Designing a minibinder against flagellar protein FlgF

The target is the flagellar biosynthesis protein FlgF from Hyphomicrobiales, or possibly one domain of it.

Target sequence: MVSTYTSYQMITRDLDLSLKRVESQPFVQRETEYYLENIENVKSIDEFVEDRRLFNYAMKAFGLEDMAYAKAFMVKLLKEGVEDSGSFANTLSDQRYKDFAETFDFARYGETATVFDRTRQGTVDKYLRQTLEQDAGETNEGVRLALYFERKAPELTSMYGILADTALAKVVRTSFGLPESFALLDIDKQVEILGKKLDIEDLADPEELSKFLTRFTSMWEIENPTTSSVSNLSILFGQPTEYGISTDVLLTMQQLKF

Starting binder, 93 residues: SKEEYAERIIDALEKLFPDEGEEILAPLKRIVRRIVENSSDEASAELLEEFIKFARKDQKGDVFALLIRLSAEFDVDEEFLEDIEELDELLEE

Backbone model:
């Protein structure tokens, strides 16, 4: 059994190779080939949503896999686009919907919405990263959390942004040995304490980010040994389809429904 | 109590959709009651907190998105799935 740190390092030592291995999985390869061969031929929102292979692929790429069956929701989203501040996408708190509608911007580009690199290889790149993260999480939640933090790090501009995301907050608390009860402190107090331990600007530096995630994966393994039957139970009972700001309710409901 | 959480969430829904008829509110209320009945008090309290936040900011779309996503986590009977399909169909206009 391979430790959390070693598993993470094996993936990130050569991320391009890791992503190519994901791409070579039989199902992934077939769906990626289908996506790239067919996405440019999609001329309308209805064509997009009705091709379930293309639509499911795109939805997974954006971490919206669990919404793929909500066809009318997604049609409304895509029809209204993102330019009007009152559009459906702009009224939603989860940024992934706006990101999706901006990428597949039929409202603005009509029949040419799907011919951009962002809708072709750009979406494939996102799909492969999501699959890599999900595959890692099936054997070790700590590895998935580390990969998630790494992906989100370029977007982080404040400790408040980290603490608003339950998964990112968990990474930081674990890295510094802070208990779950730390989250009960007033948010300004949490920011004050964490600011003494972590400089947000360091997370923008690849070397400093790598050191931080090495610390995280080591601390995660101490608290969740890969040889422990307890850590195996968390794998068996699942993880969310995607982490994010709106995920804390879903995680709570999933963990507590039993 | 679960009844208290459900009623408070429904109160928030009614405030969020004050001019809407039962065509929109009824499926929302049925879905909320079903989720609360099958959830712990902790999970129900988290749901209530989110709905209060949505009501304050007039975030109607977030209510739809949350309820649709939660249905995937419950993976329950056909009646619940029919309510979710009814909710989604209301957005076709």
């Amino acid at each position: 059994m391979v430790s959390t740190y070693t598993s993470y390092q094996m993936i990130t030592r050569d991320l391009d190779l890791s992503l190519k291995r994901v791409e070579s999985q039989p199902f992934v390869q077939r769906e990626t080939e289908y996506y790239l061969e067919n996405i440019e031929n999609v001329k309308s929102i209805d064509e997009f949503v009705e091709d379930r292979r293309l639509f499911n692929y795109a939805m997974k790429a954006f971490g919206l896999e669990d919404m793929a069956y909500a066809k009318a929701f997604m049609v409304k989203l895509l029809k209204e686009g993102v330019e009007d501040s009152g559009s459906f996408a702009n009224t939603l708190s989860d940024q992934r919907y706006k990101d999706f509608a901006e990428t597949f911007d039929f409202a603005r580009y009509g029949e040419t919405a799907t011919v951009f690199d962002r809708t072709r290889q750009g979406t494939v790149d996102k799909y492969l990263r999501q699959t890599l993260e999900q595959d890692a999480g099936e054997t070790n939640e700590g590895v998935r959390l580390a990969l998630y933090f790494e992906r989100k790090a370029p977007e982080l501009t404040s400790m408040y942004g980290i603490l608003a995301d339950t998964a990112l907050a968990k990474v930081v608390r674990t890295s510094f040995g802070l208990p779950e009860s730390f989250a009960l402190l007033d948010i300004d107090k949490q920011v004050e304490i964490l600011g003494k331990k972590l400089d947000i600007e360091d997370l923008a530096d690849p070397e400093e980010l790598s050191k931080f995630l090495t610390r995280f994966t080591s601390m995660w393994e101490i608290e969740n040994p890969t040889t422990s039957s307890v850590s195996n139970l968390s794998i068996l009972f699942g993880q969310p389809t995607e982490y994010g700001i709106s995920t804390d309710v879903l995680l709570t409901m999933q963990q507590l429904k039993f | 109590s679960k009844e208290e959480y459900a009623e408070r969430i429904i109160d928030a829904l009614e405030k969020l959709f004050p001019d809407e008829g039962e065509e929109i509110l009824a499926p929302l209320k049925r879905i909320v009651r079903r989720i609360v009945e099958n959830s712990s008090d902790e999970a129900s309290a988290e749901l209530l907190e989110e709905f209060i936040k949505f009501a304050r900011k007039d975030q109607k779309g977030d209510v739809f998105a949350l309820l649709i996503r939660l249905s995937a986590e419950f993976d329950v009977d056909e009646e619940f799935l029919e309510d979710i399909e009814e909710l989604d169909e209301l957005l076709e206009e």

The site combines the target's helices and loops from Asp66 to Tyr97 with a helix near its C-terminus, around Met253. The binder faces it mainly with helices 4 and 5. All structures here are models, and the effect of each mutation is deduced from a computed assessment of the interface, not measured. Each variant is made from, and compared with, the best design so far, called the template.

Variant 1. Changing isoleucine 68 to leucine, in binder helix 4, is favored by the calculation. Both residues pack against target Met67 and Tyr69 and hydrogen-bond to Tyr69 through their backbone, but leucine trades contact with target Ala70 for Phe73. Branching farther from the backbone probably helps it reach that ring. This variant becomes the template.

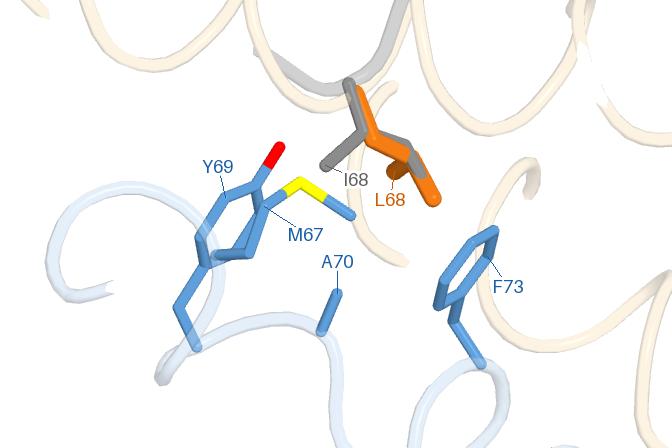
Isoleucine 68 to leucine, with the old side chain in gray, the new one in orange, and target Met67, Tyr69, Ala70 and Phe73 in blue. Here and below, any dashes link polar atoms that lie close in one sampled model; the discussion ignores those that don't recur across predictions.

Variant 2. Mutating leucine 47 to aspartate, phenylalanine 64 to tryptophan and leucine 70 to tyrosine is predicted to be severely damaging. The model no longer places the binder reliably. In the template, binder Phe64 rests on target Phe73 and binder Leu70 on target Met253, while position 47 in helix 3 has no lasting contact. Larger rings may crowd the interface, or aspartate may unsettle the fold, but the effects cannot be separated.

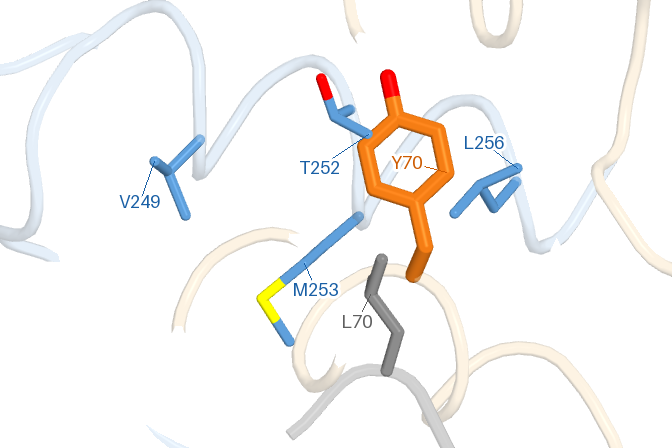
Leucine 70 to tyrosine, overlaid on the template's pose, with target Val249, Thr252, Met253 and Leu256.

Variant 3. The calculation strongly disfavors combining aspartate 62 to phenylalanine, leucine 68 to valine and alanine 72 to histidine, all in helix 4. No dependable binding mode emerges. Phenylalanine cannot reproduce binder Asp62's side-chain hydrogen bonding to target Ser93, valine has less reach than leucine, and histidine adds bulk where alanine only grazes target Asp66 and Tyr69. Any of these could contribute.

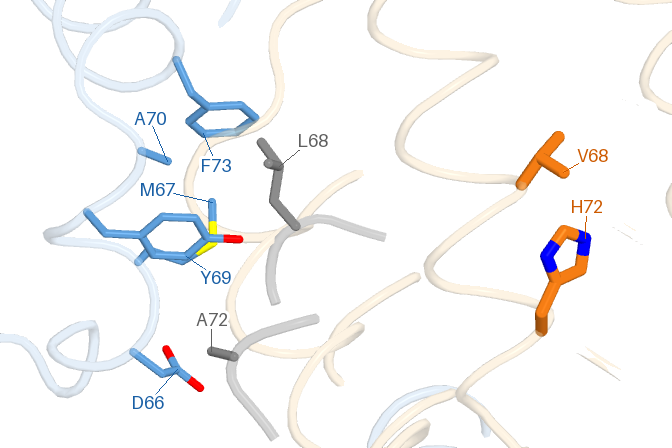
Leucine 68 to valine and alanine 72 to histidine, overlaid on the template's pose, with target Asp66, Met67, Tyr69, Ala70 and Phe73.

Variant 4. Alanine 43 to glutamate, in helix 3, is predicted to be highly damaging. The alanine lightly touches target Thr252 and Leu256. With glutamate the binder shifts, the new side chain brushes target Leu233 and Phe237, and binder Glu46 leaves target Thr252. A long, charged residue seems ill suited to this largely nonpolar surface.

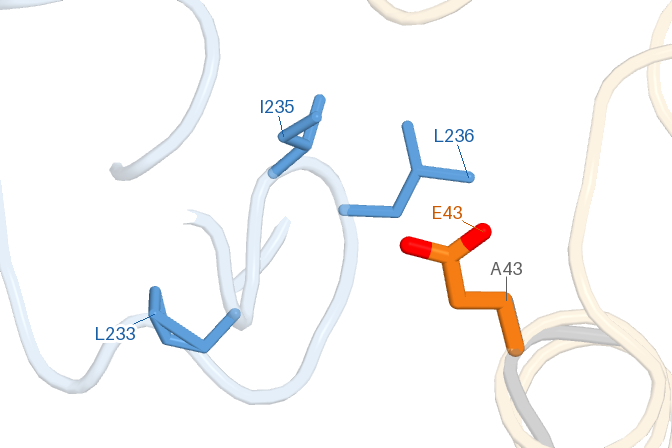
Alanine 43 to glutamate, with the old binder overlaid on the new pose, near target Leu233, Ile235 and Leu236.

Variant 5. Replacing leucine 91 with lysine in helix 5 is disfavored by the calculation. Leucine packs on target Phe73, whereas lysine finds no stable partner. The binder moves, gaining a salt bridge from its Glu20 to target Lys76 but losing the packing of its Leu68 on target Tyr69. The Phe73 ring appears to prefer a hydrophobic neighbor.

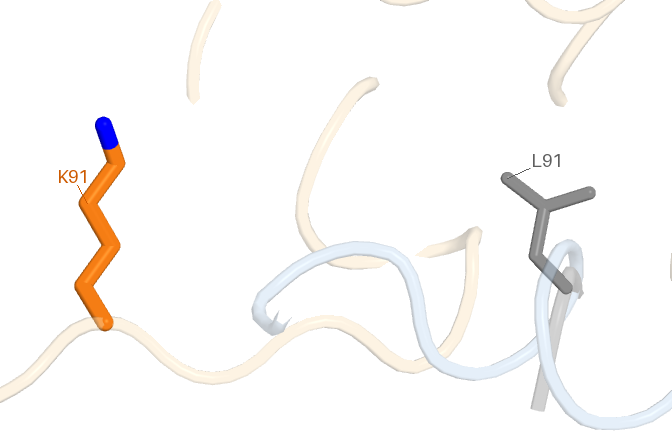
Leucine 91 to lysine, with the old binder overlaid on the new pose and no target residue near enough to draw.

Variant 6. Aspartate 88 to alanine, also in helix 5, is strongly disfavored. The aspartate packs on target Ala70 and Ala72 and hydrogen-bonds to the backbone of target Lys71, Ala72 and Phe73, as a carboxylate can when capping the start of a helix. Alanine merely grazes target Ala72, and binder Leu68 and Ile84 both lose their packing on target Tyr69. These hydrogen bonds probably anchor the surrounding interface.

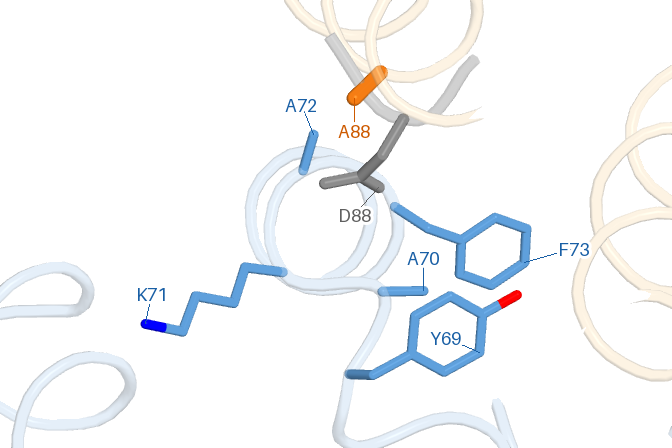
Aspartate 88 to alanine, beside target residues Tyr69 through Phe73.

Variant 7. Together, alanine 72 to serine, glutamate 73 to lysine and valine 76 to serine are predicted to be highly advantageous. In binder helix 4, Ser72 turns a glancing contact into packing on target Asp66 and Tyr69, and hydrogen-bonds to the Asp66 backbone. Binder Glu73 sits near the like charge of target Asp66; lysine forms a salt bridge there and hydrogen-bonds to target Thr241, giving up a salt bridge to target Lys257. Loop position 76 makes no persistent contact either way. Elsewhere, binder Ile35 and Ser39 settle onto target Met253, and binder Ala43 onto target Thr252. A better polar match to Asp66 is a plausible cause, though no mutation is isolated. All three enter the template.

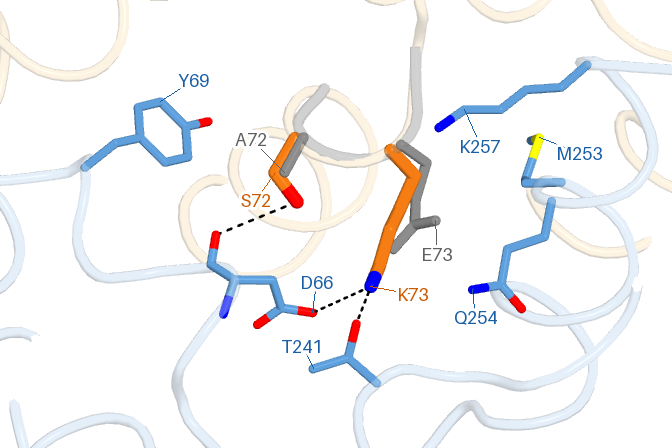
Glutamate 73 to lysine and alanine 72 to serine, with target Asp66, Tyr69, Thr241, Met253, Gln254 and Lys257.

Variant 8. The calculation disfavors glutamate 42 to tyrosine in helix 3. Glutamate only skims target Thr252, and tyrosine holds no contact. The binder repositions, bringing its Leu47 onto target Leu250 and its Phe51 onto target Met253, while its Ile35, Ser39 and Ala43 lose their packing. The new contacts apparently do not compensate.

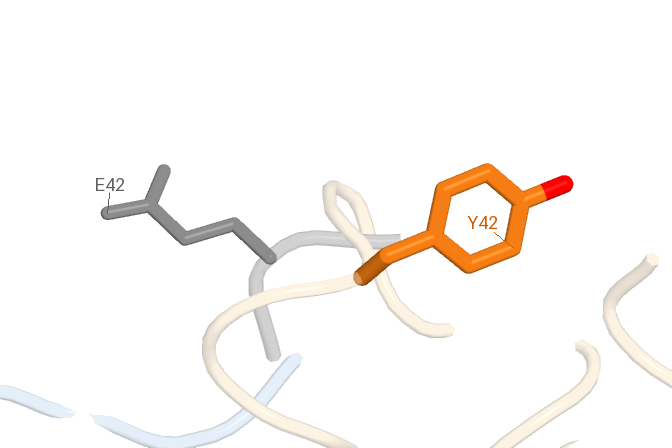
Glutamate 42 to tyrosine, with the old binder overlaid on the new pose and no target residue within drawing range.

Variant 9. Glutamate 46 to phenylalanine, one helical turn along, is predicted to be damaging. A hydrogen bond to target Thr252 gives way to packing on target Asp248 and Val249, and binder Ser39 leaves target Met253. A ring beside an aspartate may be a poor exchange for a satisfied polar contact.

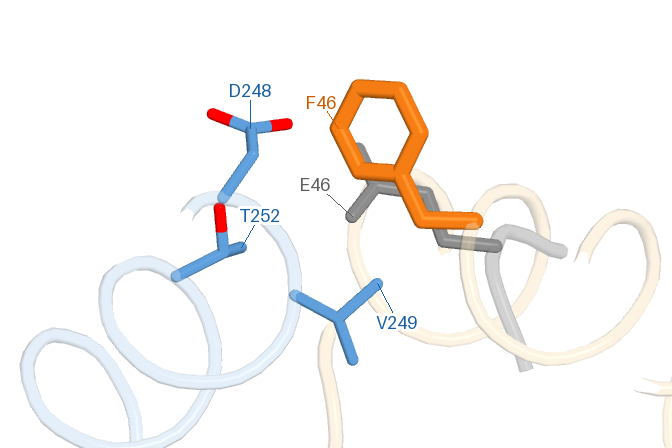
Glutamate 46 to phenylalanine, with target Asp248, Val249 and Thr252.

Variant 10. Changing glutamate 42 to histidine is strongly disfavored. Like tyrosine, histidine loses the light touch on target Thr252, and the binder shifts, detaching its Ile35, Ser39 and Ala43. Both rings seem to disturb this edge of the interface, though the contacts do not explain why histidine fares worse.

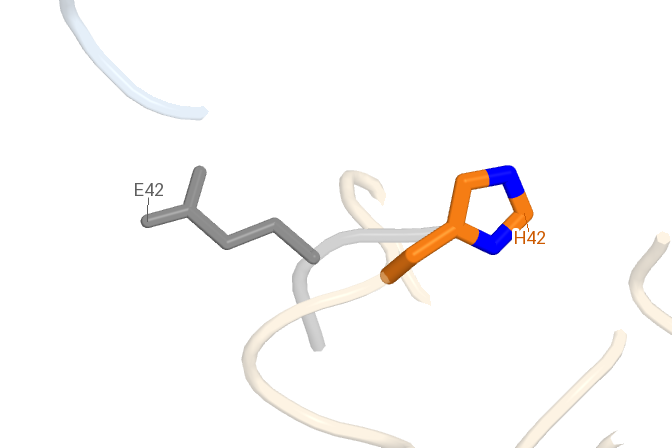
Glutamate 42 to histidine, with the old binder overlaid on the new pose and no target residue close enough to show.

Variant 11. Glutamine 59 to leucine, in the loop before helix 4, is predicted to be very damaging. Either residue just brushes target Ser93, so local contacts offer little explanation. The binder nevertheless moves, gaining a hydrogen bond from its Leu91 backbone to target Lys76 and again losing the packing of its Ile35, Ser39 and Ala43.

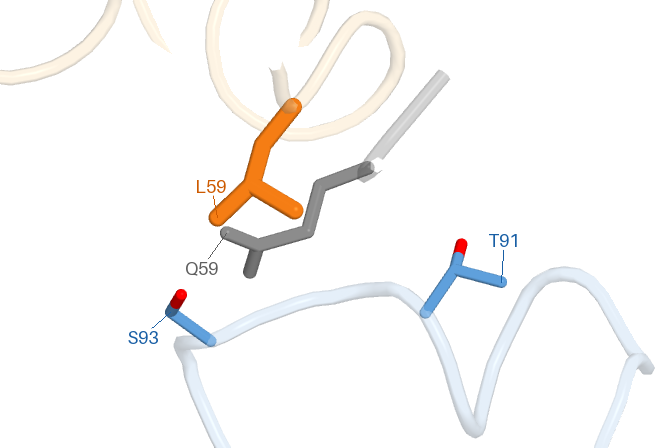
Glutamine 59 to leucine, near target Thr91 and Ser93.

Variant 12. Lengthening aspartate 88 to glutamate is disfavored by the calculation. Packing on target Ala70 and Ala72 persists, but only the hydrogen bond to the target Phe73 backbone survives. The binder shifts off the contacts made by its Ile35, Ser39 and Ala43. Considered alongside alanine, this suggests that both the carboxylate and its exact reach matter.

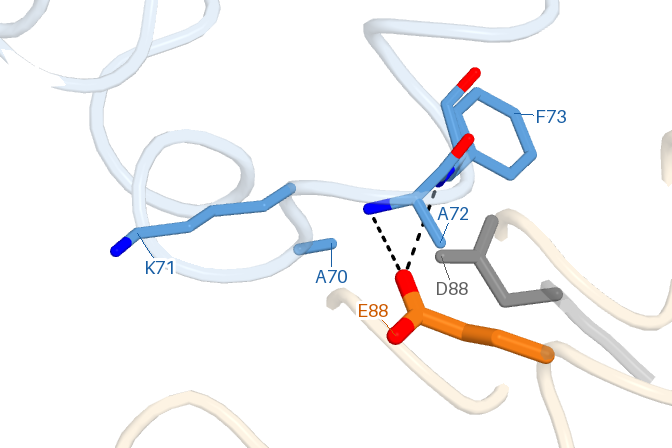
Aspartate 88 to glutamate, with target Ala70, Lys71, Ala72 and Phe73.

Variant 13. Phenylalanine 74 to leucine, in the loop after helix 4, is predicted to be damaging. The ring lightly contacts target Met253 and Lys257, while leucine keeps no regular contact. Hydrogen bonds from the binder's Lys73 backbone to target Lys257 and from its Glu50 to target Ser246 also disappear. The larger side chain may help hold this loop against the target.

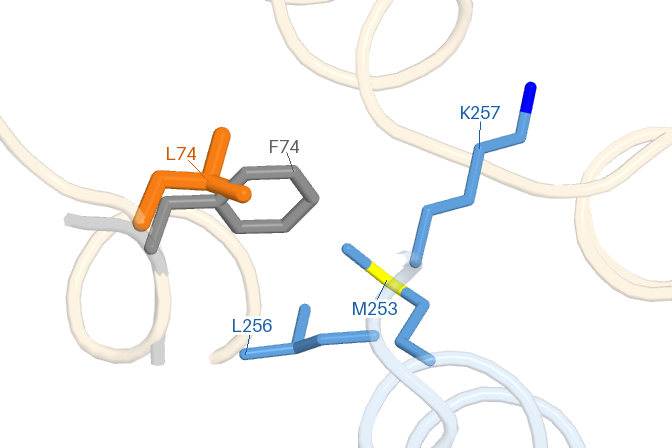
Phenylalanine 74 to leucine, with target Met253, Leu256 and Lys257.

Variant 14. Shortening isoleucine 84 to valine in helix 5 is predicted to be advantageous. Both pack on target Tyr69, and binder Glu50 loses its hydrogen bond to target Ser246. The smaller side chain may sit more comfortably against the ring, but the contacts show no clear reason. Valine is carried into the template.

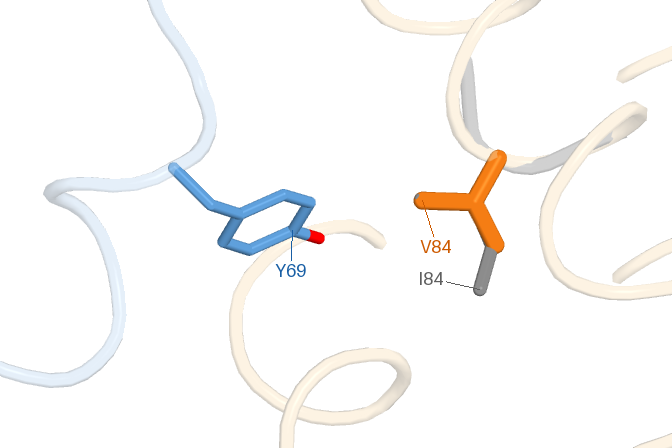
Isoleucine 84 to valine, against target Tyr69.

Variant 15. The calculation disfavors glutamine 59 to asparagine. The shorter amide exchanges a faint contact with target Ser93 for a hydrogen bond to the target Thr91 backbone. As with leucine here, the contacts do not account for the result, and an added hydrogen bond is evidently no guarantee of improvement.

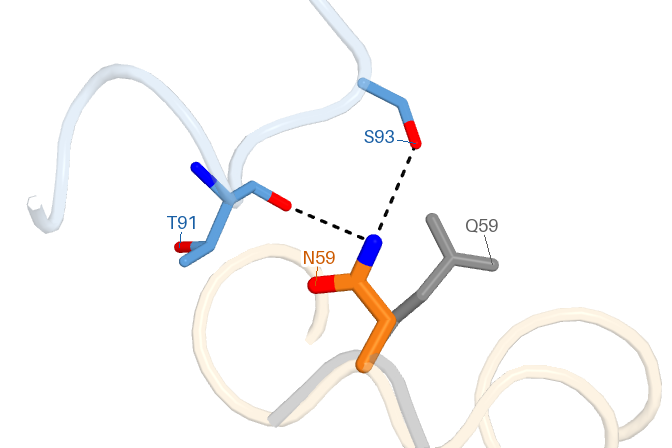
Glutamine 59 to asparagine, near target Thr91 and Ser93.

Variant 16. Combining alanine 65 to leucine, arginine 69 to methionine and leucine 91 to phenylalanine is predicted to be severely damaging. Binder Leu65 adds target Met67 and Leu92 to alanine's contacts with Phe73 and Tyr97, and binder Phe91 adds target Ala72 and Phe88. Methionine packs on target Ile245 and Met253, forfeiting arginine's salt bridges to target Asp66 and Asp94 and its hydrogen bond to the Glu242 backbone. The binder shifts, and its Ser72 no longer packs on target Asp66. Lost charge pairing and crowding around target Phe73 are both possible causes.

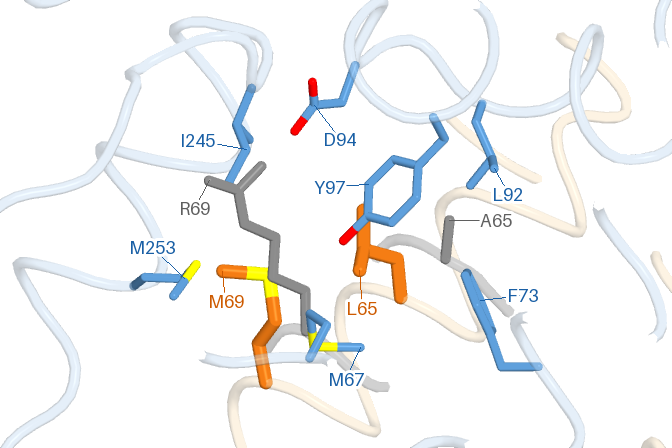
Arginine 69 to methionine and alanine 65 to leucine, with target Met67, Phe73, Leu92, Asp94, Tyr97, Ile245 and Met253.

The best design is variant 14, which carries Leu68, Ser72, Lys73, Ser76 and Val84. The calculation strongly favors it over the starting binder and models its interface with confidence.

Final sequence: SKEEYAERIIDALEKLFPDEGEEILAPLKRIVRRIVENSSDEASAELLEEFIKFARKDQKGDVFALLLRLSSKFDSDEEFLEDVEELDELLEE

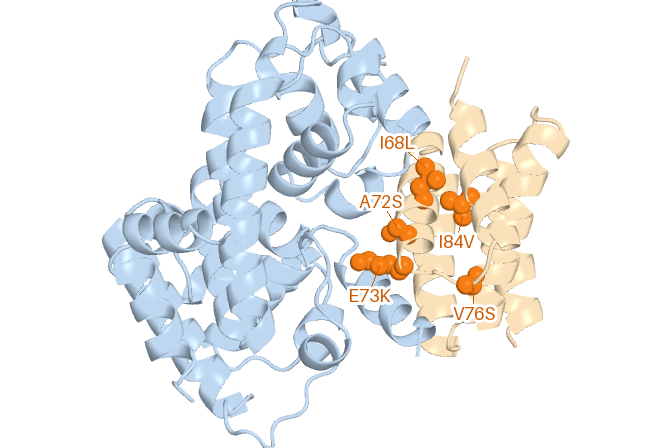
The final complex, with the target in pale blue, the binder in pale orange and the side chains that differ from the start as orange spheres.

The predictions favor hydrophobic cover for target Tyr69 and Phe73, with leucine at binder position 68, valine at 84 and a nonpolar residue at 91. They favor aspartate specifically at binder position 88, facing the target backbone from Lys71 to Phe73. They also favor meeting target Asp66 and Asp94 with positive and small polar side chains, as binder Arg69, Lys73 and Ser72 do, although these are varied only in combinations. The same caution applies to binder Asp62 at target Ser93, Phe64 and Ala65 at target Phe73, and Leu70 at target Met253.

Along the target's C-terminal helix, the predictions favor a small residue at binder position 43, a hydrogen-bonding one at 46 and phenylalanine at 74. They advise against rings at binder positions 42 and 46, glutamate at 43, lysine at 91, and leucine or asparagine in place of Gln59. Even residues that hardly touch the target deserve care, since changing them can displace the whole modelled binder.